# Fitting a nanobody to the helix and strand of a MIP18 family-like domain

A glycine, with no side chain to cover it, sat on an exposed strand beside a helix in the target, a MIP18 family-like domain-containing protein from Rhodothermales. That strand and helix formed the site for a designed nanobody. All structures and binding effects described here were computed rather than measured, and they may be mistaken.

Target sequence: MSMPVPSRLELVERLRSVIDPELGLNIVDLGLIYDLQVSPDGTVEIKLTMTTPACPMSSYIKQEVARVLQRTPGIRRGIIELVWEPPWSPYMIDPEVRRYRFPMYARYY

Starting nanobody: EVQLVESGGGVVQPGGSLRLSCAASGFTISDYVMYWYRQAAGIERELIASINTAGGTFYVDSVKGRFTISRDNSENTMYLQMNSLRAEDTGLYYCTAVEEDYLEFEADGDFGYWGQGTLVTVSS

This is the structural model for those sequences.
Amino acid sequence: MSMPVPSRLELVERLRSVIDPELGLNIVDLGLIYDLQVSPDGTVEIKLTMTTPACPMSSYIKQEVARVLQRTPGIRRGIIELVWEPPWSPYMIDPEVRRYRFPMYARYY
Amino acid sequence: EVQLVESGGGVVQPGGSLRLSCAASGFTISDYVMYWYRQAAGIERELIASINTAGGTFYVDSVKGRFTISRDNSENTMYLQMNSLRAEDTGLYYCTAVEEDYLEFEADGDFGYWGQGTLVTVSS
């Protein structure tokens, strides 16, 4: 029996388990996921960025994302792409996290 | 034909050193992020070190300060220098290569190109 294809929201929740070890925040709250699409055939496509270009940790984070998606029931294959446009900025951090942990950036909604 | 071939494994006493090699053919390693994984018996493969196309390195905590990853693009070969070896370092060591900005995976498959592995045994 085929597994149901997970929703985009379910994938986002699972991806909260991937932590950027420098900031101690998950990649969803950091705003590192620029695009996430899941097809009816079980293919996931994700576009990720990093907080700094050429970050040595990008390979670790990319591999951890792949592992989370690969272990998700209903996913048959996936494509992970690192993207750099637009450049990441602290204003991409989740507004609640930004308000409590980074108040200097909280004035933008 | 794309191939990664690991070598340099062997039996060593605790505190000893080994240097692993990962020779690539059929593609140019300079365009790839290169990784070392290890697998102890009965355990999933674990990432231990990586080196990106710019030469930036990442190590998991259990090997930091003891292992050094490097590459020689002119010889199309990656290395892992392993010092201060411990019994928990025993396992099958694999190298792998994945494009830096792009990764494809299948549900039951490995990522990127993989070698067959080289066995490291640290015996007391």

Residues are numbered sequentially along each chain, not by an antibody convention. Target residues are labelled as such, and all others belong to the nanobody.

In the starting model, CDR3 ran along the strand, with the backbones of D101, L103 and F105 hydrogen-bonded to those of target L82, I80 and G78. Y35 in CDR1 and framework Y37 bonded to target Q63 on the helix, while F58 in CDR2 rested against target M57 and Y60. Each candidate was made from the best design so far, called the template.

## CDR3 between strand and helix

The first candidate, Y102F/E106D, changed two CDR3 residues: Y102 lay against target I79, and the E106 backbone bonded to target Q70. Predicted binding was essentially unchanged, and the template was kept. F102 leaned on target E81 and D106 preserved the backbone bond, suggesting that the tyrosine hydroxyl and the longer acid added little.

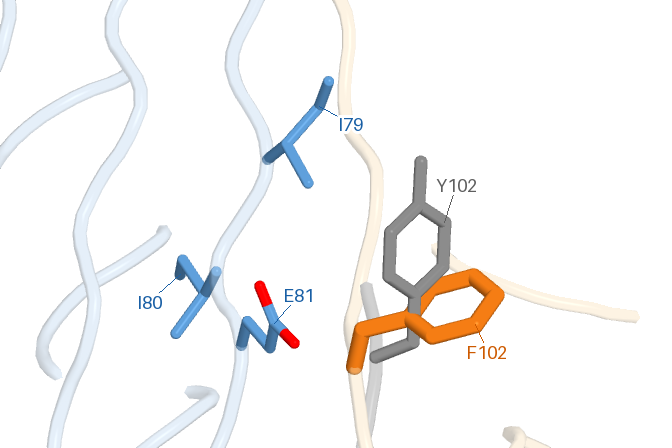
Y102F beside target I79, I80 and E81, with the old side chain gray, the new one orange and target residues blue. Dashes in these pictures mark polar contacts in a single prediction; some don't hold up in repeat predictions, and the text doesn't count them.

G56W/F58M/F105Y altered CDR2, where G56 grazed target P56 and F58 covered target M57 and Y60, along with F105, which filled a pocket lined by target A66, L69, Q70, G78 and I80. It scored far below the template. No reliable bound arrangement emerged, so crowding in CDR2 and burial of a hydroxyl in the pocket were only possible explanations.

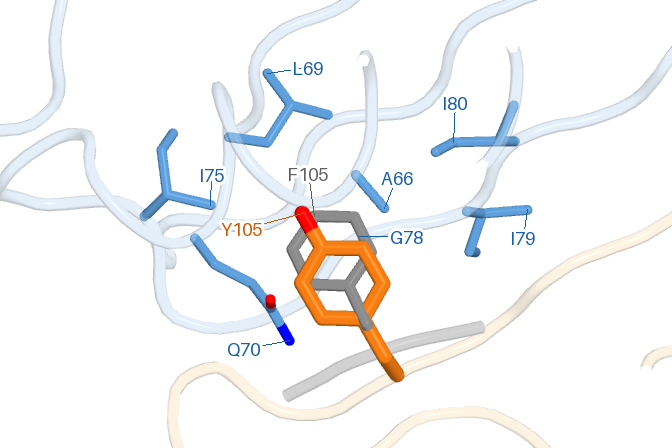
F105Y among target A66, L69, Q70, G78 and I80.

In V33L/L103Q/G109D, the original V33 of CDR1 brushed target S59, L103 lay against target K62 and I80, and the G109 backbone bonded to target Q70. The predicted effect was strongly negative. The nanobody could not be placed with confidence, perhaps because it had lost a hydrophobic contact or a flexible glycine.

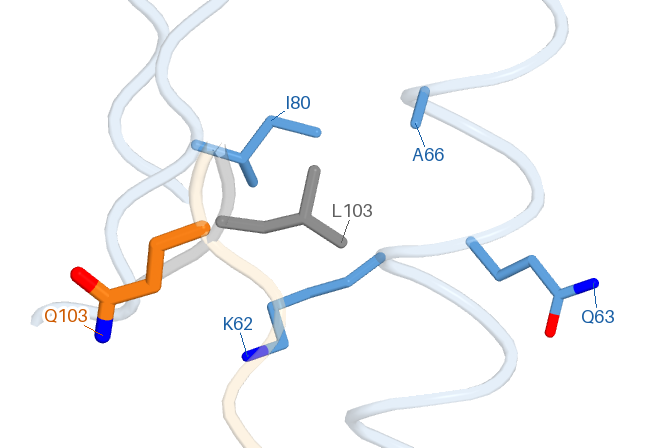
L103Q with target K62, Q63, A66 and I80.

F105W/F111Y changed the ring in the pocket and another CDR3 ring that touched target A66 and Q70. The pair was predicted to improve binding, and this candidate became the template. W105 kept the pocket and the backbone bond to target G78, while Y111 lay against target Q63 and A66. The larger indole may have filled the space better, or tyrosine may have suited the partly polar helix face, but neither mutation was tried alone.

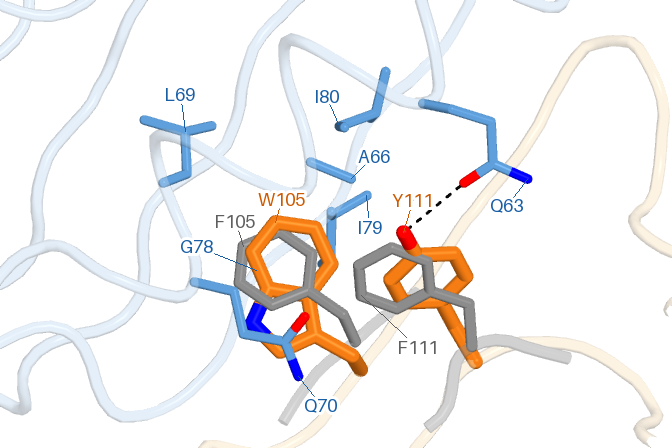
F105W/F111Y against target Q63, A66, L69, Q70, G78 and I80.

## The helix face and the strand's side chains

Y35N/T57A/Y102R spanned all three CDRs. Y35 had lain across target S59 and Q63, T57 had skimmed target P56, and Y102 had rested on target I79. The result was a better predicted binder and was carried forward. N35 hydrogen-bonded to target S59 and Q63, R102 formed a salt bridge with target E81, and A57 stayed peripheral. Matching polar and charged partners plausibly helped, though the credit could not be divided.

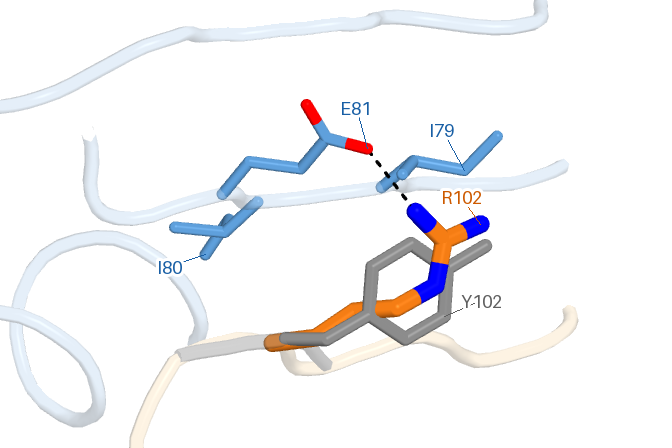
Y102R beside target I79, I80 and E81.

Next came D101N/R102T, at the residues that met target L82 and E81, respectively. It scored level with the template, which stayed in place. N101 retained the backbone pairing, and T102 made a backbone bond to target K62 but no salt bridge. That bridge therefore seemed dispensable in this setting.

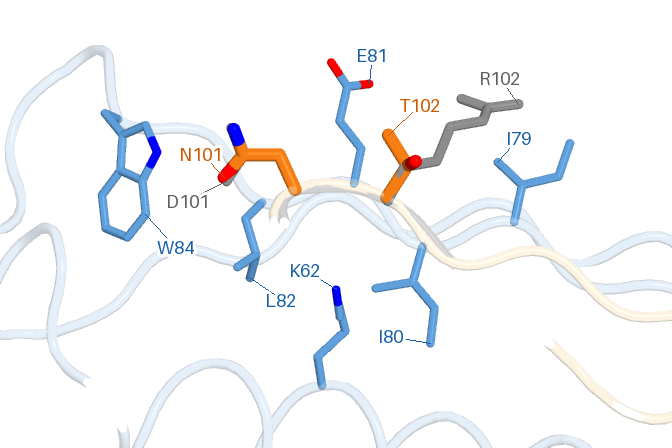
D101N/R102T near target K62, E81, L82 and W84.

Further along CDR3, E106P/A107T replaced a glutamate lying against target R77 and an alanine paired by its backbone with target R76. The predicted effect was neutral, and neither mutation was adopted. P106 made only glancing contact, and T107 leaned on target R76 without the backbone bond. Added contact between W105 and target V44 and R77 may have offset the losses.

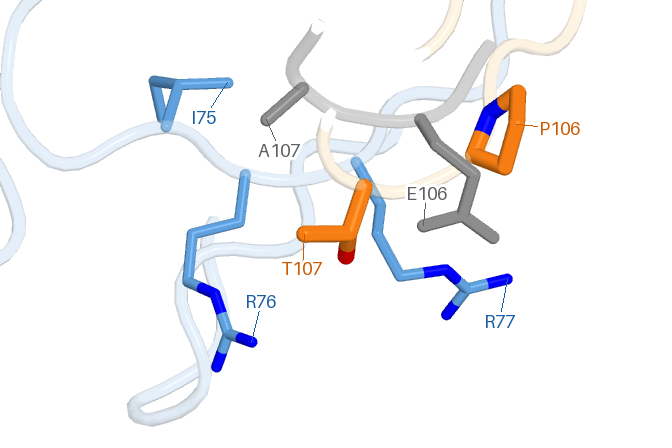
E106P/A107T alongside target I75, R76 and R77.

N35Y/R102Y/W105F restored starting residues where N35 bonded to target S59 and Q63, R102 paired with target E81, and W105 occupied the pocket. This was predicted to impair binding. The restored rings largely resumed their original contacts, and the salt bridge disappeared. At least one of the replaced residues evidently contributed something that A57 and Y111 could not supply.

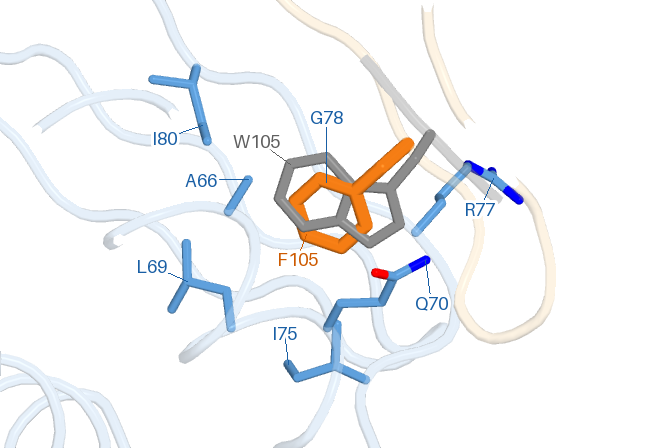
W105F among target A66, L69, Q70, I75 and I80.

N35Y/R102T/W105F changed the same contacts with the helix, target E81 and the pocket, this time with threonine at 102. It also scored below the template. Y35 and F105 settled much as before, while T102 hardly reached the strand. Since threonine had been tolerated alongside N101, the changes at 35 and 105 were the likelier causes.

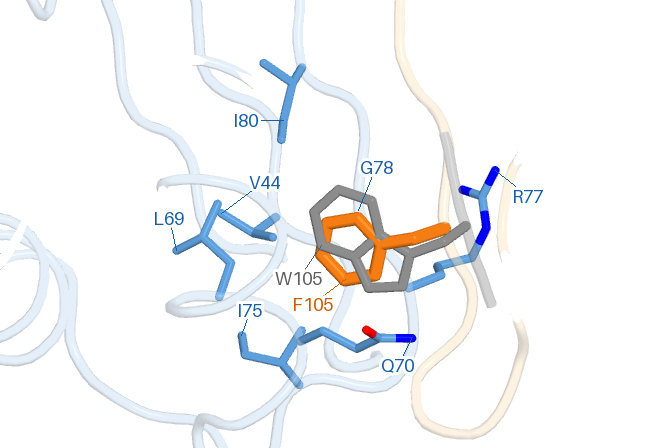
W105F with target V44, L69, Q70, I75 and I80.

R102H/L103Y/E104Y rewrote the middle of the paired stretch. R102 had bridged to target E81, L103 had nestled against target K62, Q63 and I80, and E104 had bridged to target R77 while touching target I79. The candidate was a much poorer predicted binder. Both salt bridges vanished, although Y104 lay on target R77 and I79. Y103 kept its backbone bond, but its side chain rested only on target K62, so a poor fit there may have compounded the loss of charge pairing.

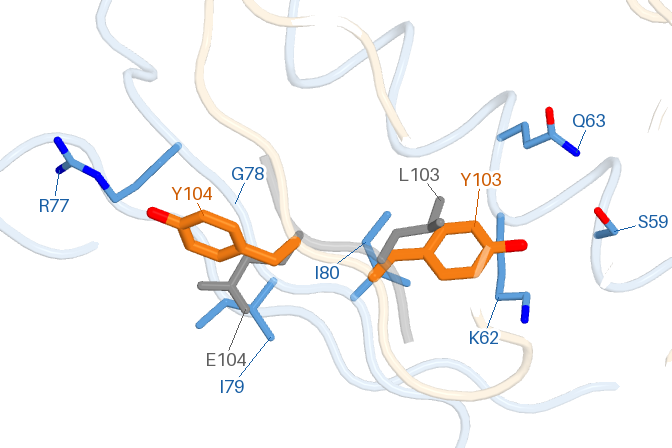
L103Y/E104Y near target K62, Q63, R77, I79 and I80.

G56D/D101S/E104S involved the glycine near target P56, the aspartate against target L82 and the glutamate paired with target R77. Predicted binding hardly moved, so the template remained. D56 gained contact with target P56, S101 held the backbone pairing, and S104 still touched target I79. Either the E104 salt bridge mattered little, or the new contact compensated for it.

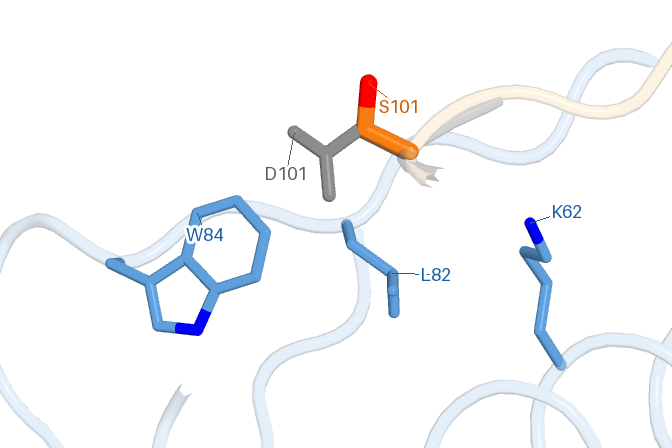
D101S beside target K62, L82 and W84.

N35Y/E99R/W105F combined the reversions at the helix and pocket with a charge reversal at CDR3 residue E99, whose backbone bonded to target K62. It scored far below the template. R99 kept that bond and both rings regained their earlier contacts, but E104 lost its bridge to target R77. The drop exceeded those of the other N35Y/W105F candidates, possibly because arginine brought positive charge near target K62.

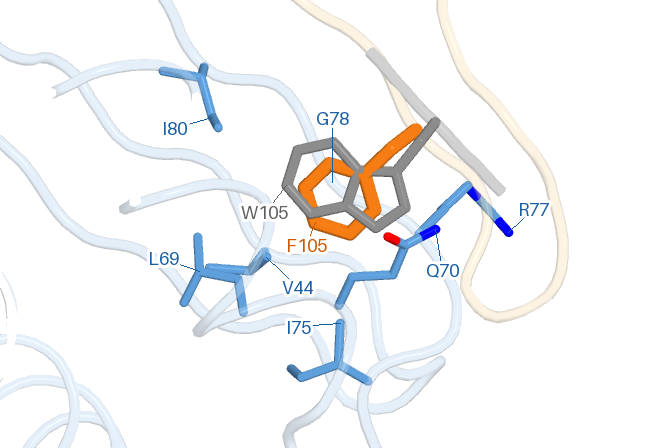
W105F surrounded by target V44, L69, Q70, R77 and I80.

## The start of the helix and the flanks of CDR3

In S50Y/E106Y/A107S, the original S50 of CDR2 scarcely reached target S59 and Q63, while E106 and A107 met target R77 and R76. The predicted effect was positive, making this the new template. Y50 lay against target S59 and Y60 and hydrogen-bonded to the target backbone at P56, S59 and Y60. Y106 and S107 largely preserved the earlier contacts, although R102 now sat near the like charge of target R77. Filling the gap at 50 was the most visible explanation, but that mutation was not isolated.

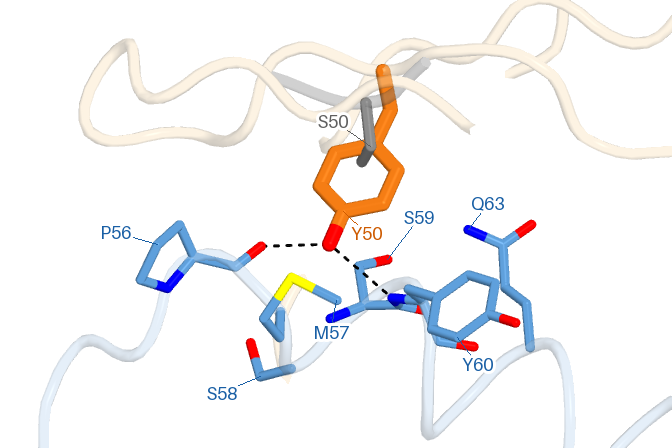
S50Y against target P56, S59, Y60 and Q63.

E100Y/D110I removed two CDR3 acids: E100 bonded through its backbone to target K62, and D110 hydrogen-bonded to target Q70. The mutations were predicted to impair binding severely. Y100 kept the backbone bond and added contact with target L82, whereas I110 only skimmed target Q63. The lost hydrogen bond, or reduced negative charge facing a basic site, may have outweighed the added packing.

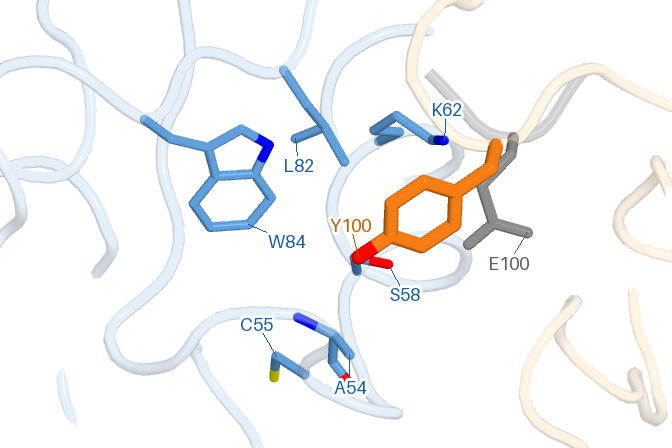
E100Y near target S58, K62, L82 and W84.

N52F/E104S changed a CDR2 asparagine at the fringe of target P56 and the partner of target R77. This candidate was a poorer predicted binder. F52 settled on target P56 and S104 on target I79, but the salt bridges from both 104 and 102 were gone. E104S had been tolerated in another combination, so the cost may have come from F52 or from losing the bridges together.

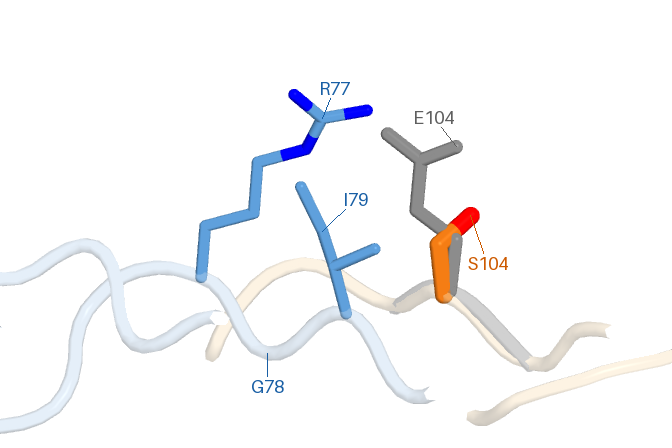
E104S beside target R77, G78 and I79.

With N35T/R102G/Y106F, the affected contacts were a hydrogen bond to target Q63, the bridge to target E81 and packing against target R77. The candidate scored far below the template. It had no dependable placement from which to read a cause, though glycine might have loosened the stretch of CDR3 that paired with the strand.

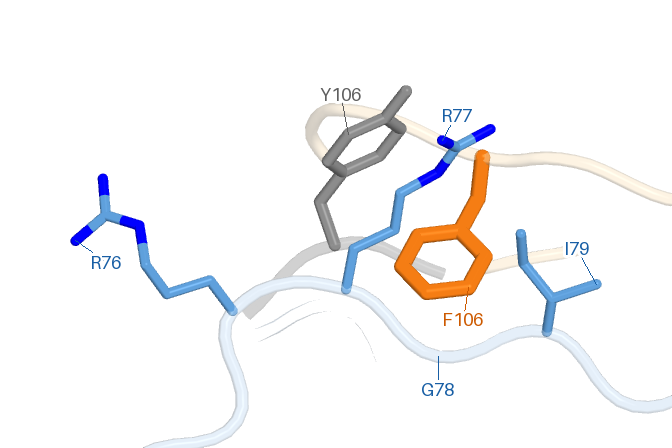
Y106F, laid onto the earlier design's pose, with target R76, R77, G78 and I79.

R102V/E104Y/Y106E replaced the charged partners of target E81 and R77, plus the tyrosine resting on that arginine. The predicted effect was negative. Y104 covered target R77 and I79, but V102 and E106 made only faint contact. Once more, losing both salt bridges offered a plausible reason.

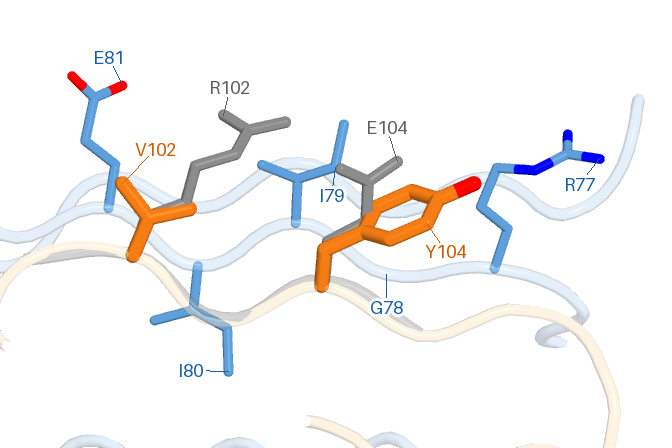
R102V/E104Y along target R77, I79 and E81.

V33A/W105R/Y106E altered V33, by now lying against target S59, together with the pocket tryptophan and the tyrosine on target R77. It was a far poorer predicted binder, with no convincing bound arrangement. Placing a charged arginine in a largely hydrophobic pocket was the likeliest problem, though the other mutations could have contributed.

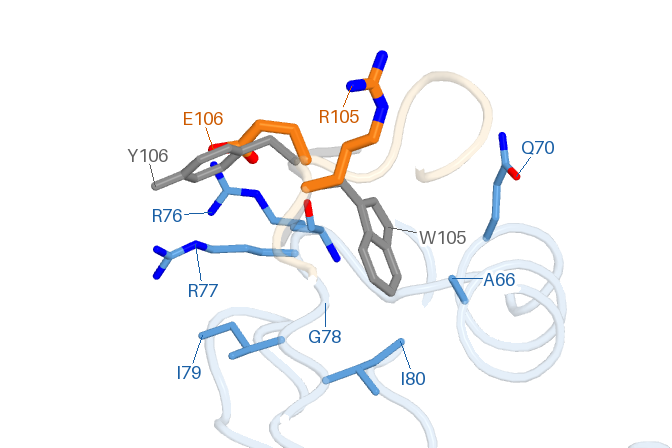
W105R/Y106E with target A66, Q70, R77, G78 and I80.

W105F/S107G/Y111G shrank the pocket residue, the serine against target R76 and the tyrosine spanning target Q63, A66 and Q70. The combination was predicted to impair binding greatly. F105 still filled the pocket and G107 kept its backbone pairing, but G111 made no lasting contact. Uncovering the helix and adding two flexible glycines probably added to any cost of the smaller ring.

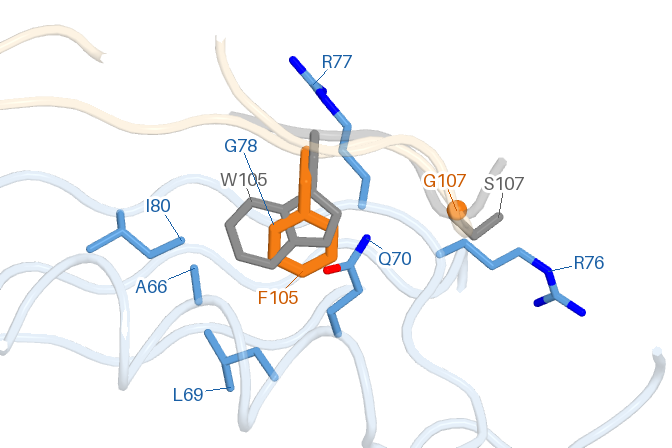
W105F/S107G near target A66, L69, Q70, R76 and G78.

## The whole interface

The best design overall was the template that emerged from S50Y/E106Y/A107S. It carried Y35N/S50Y/T57A/Y102R/F105W/E106Y/A107S/F111Y and was a far better predicted binder than the starting nanobody, with a confidently modelled interface.

Final nanobody: EVQLVESGGGVVQPGGSLRLSCAASGFTISDYVMNWYRQAAGIERELIAYINTAGGAFYVDSVKGRFTISRDNSENTMYLQMNSLRAEDTGLYYCTAVEEDRLEWYSDGDYGYWGQGTLVTVSS

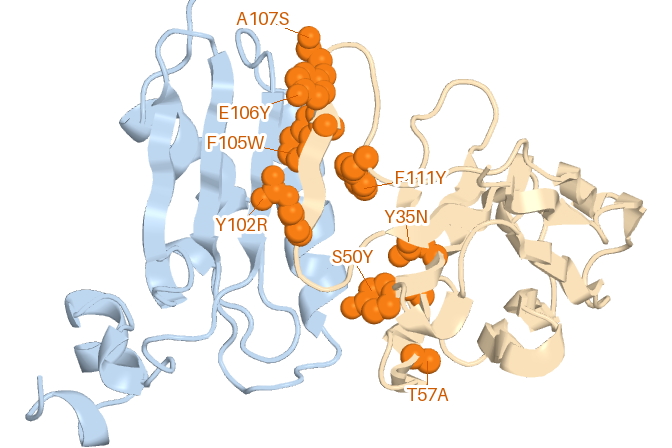
The final complex, with the target pale blue, the nanobody pale orange and side chains that differ from the start as orange spheres.

The predictions favored a CDR3 whose backbone paired with target L82, I80, G78 and R76 through positions 101, 103, 105 and 107. Pairing alone was not enough, since several poorer candidates kept it. The preferred side chains were leucine at 103, tryptophan in the pocket at 105 and tyrosine across the helix at 111. Around target S59, Y60 and Q63, the favored combination was a small polar N35, a hydrogen-bonding Y37 and aromatic rings at 50 and 58. These preferences came from grouped mutations, so each individual contribution remained an inference.

The predictions also favored complementary charge, with R102 facing target E81, E104 facing target R77, and acids retained at 99, 100 and 110. Either salt bridge could be lost in some setting, and positions 101, 106 and 107 accepted several side chains. The changes to avoid were those found in poorer predicted binders: removing both bridges, stripping or reversing the acids at the base of CDR3, putting a charge or hydroxyl in the pocket, exchanging L103 for a polar or bulky residue, and replacing contacting CDR3 side chains with glycine.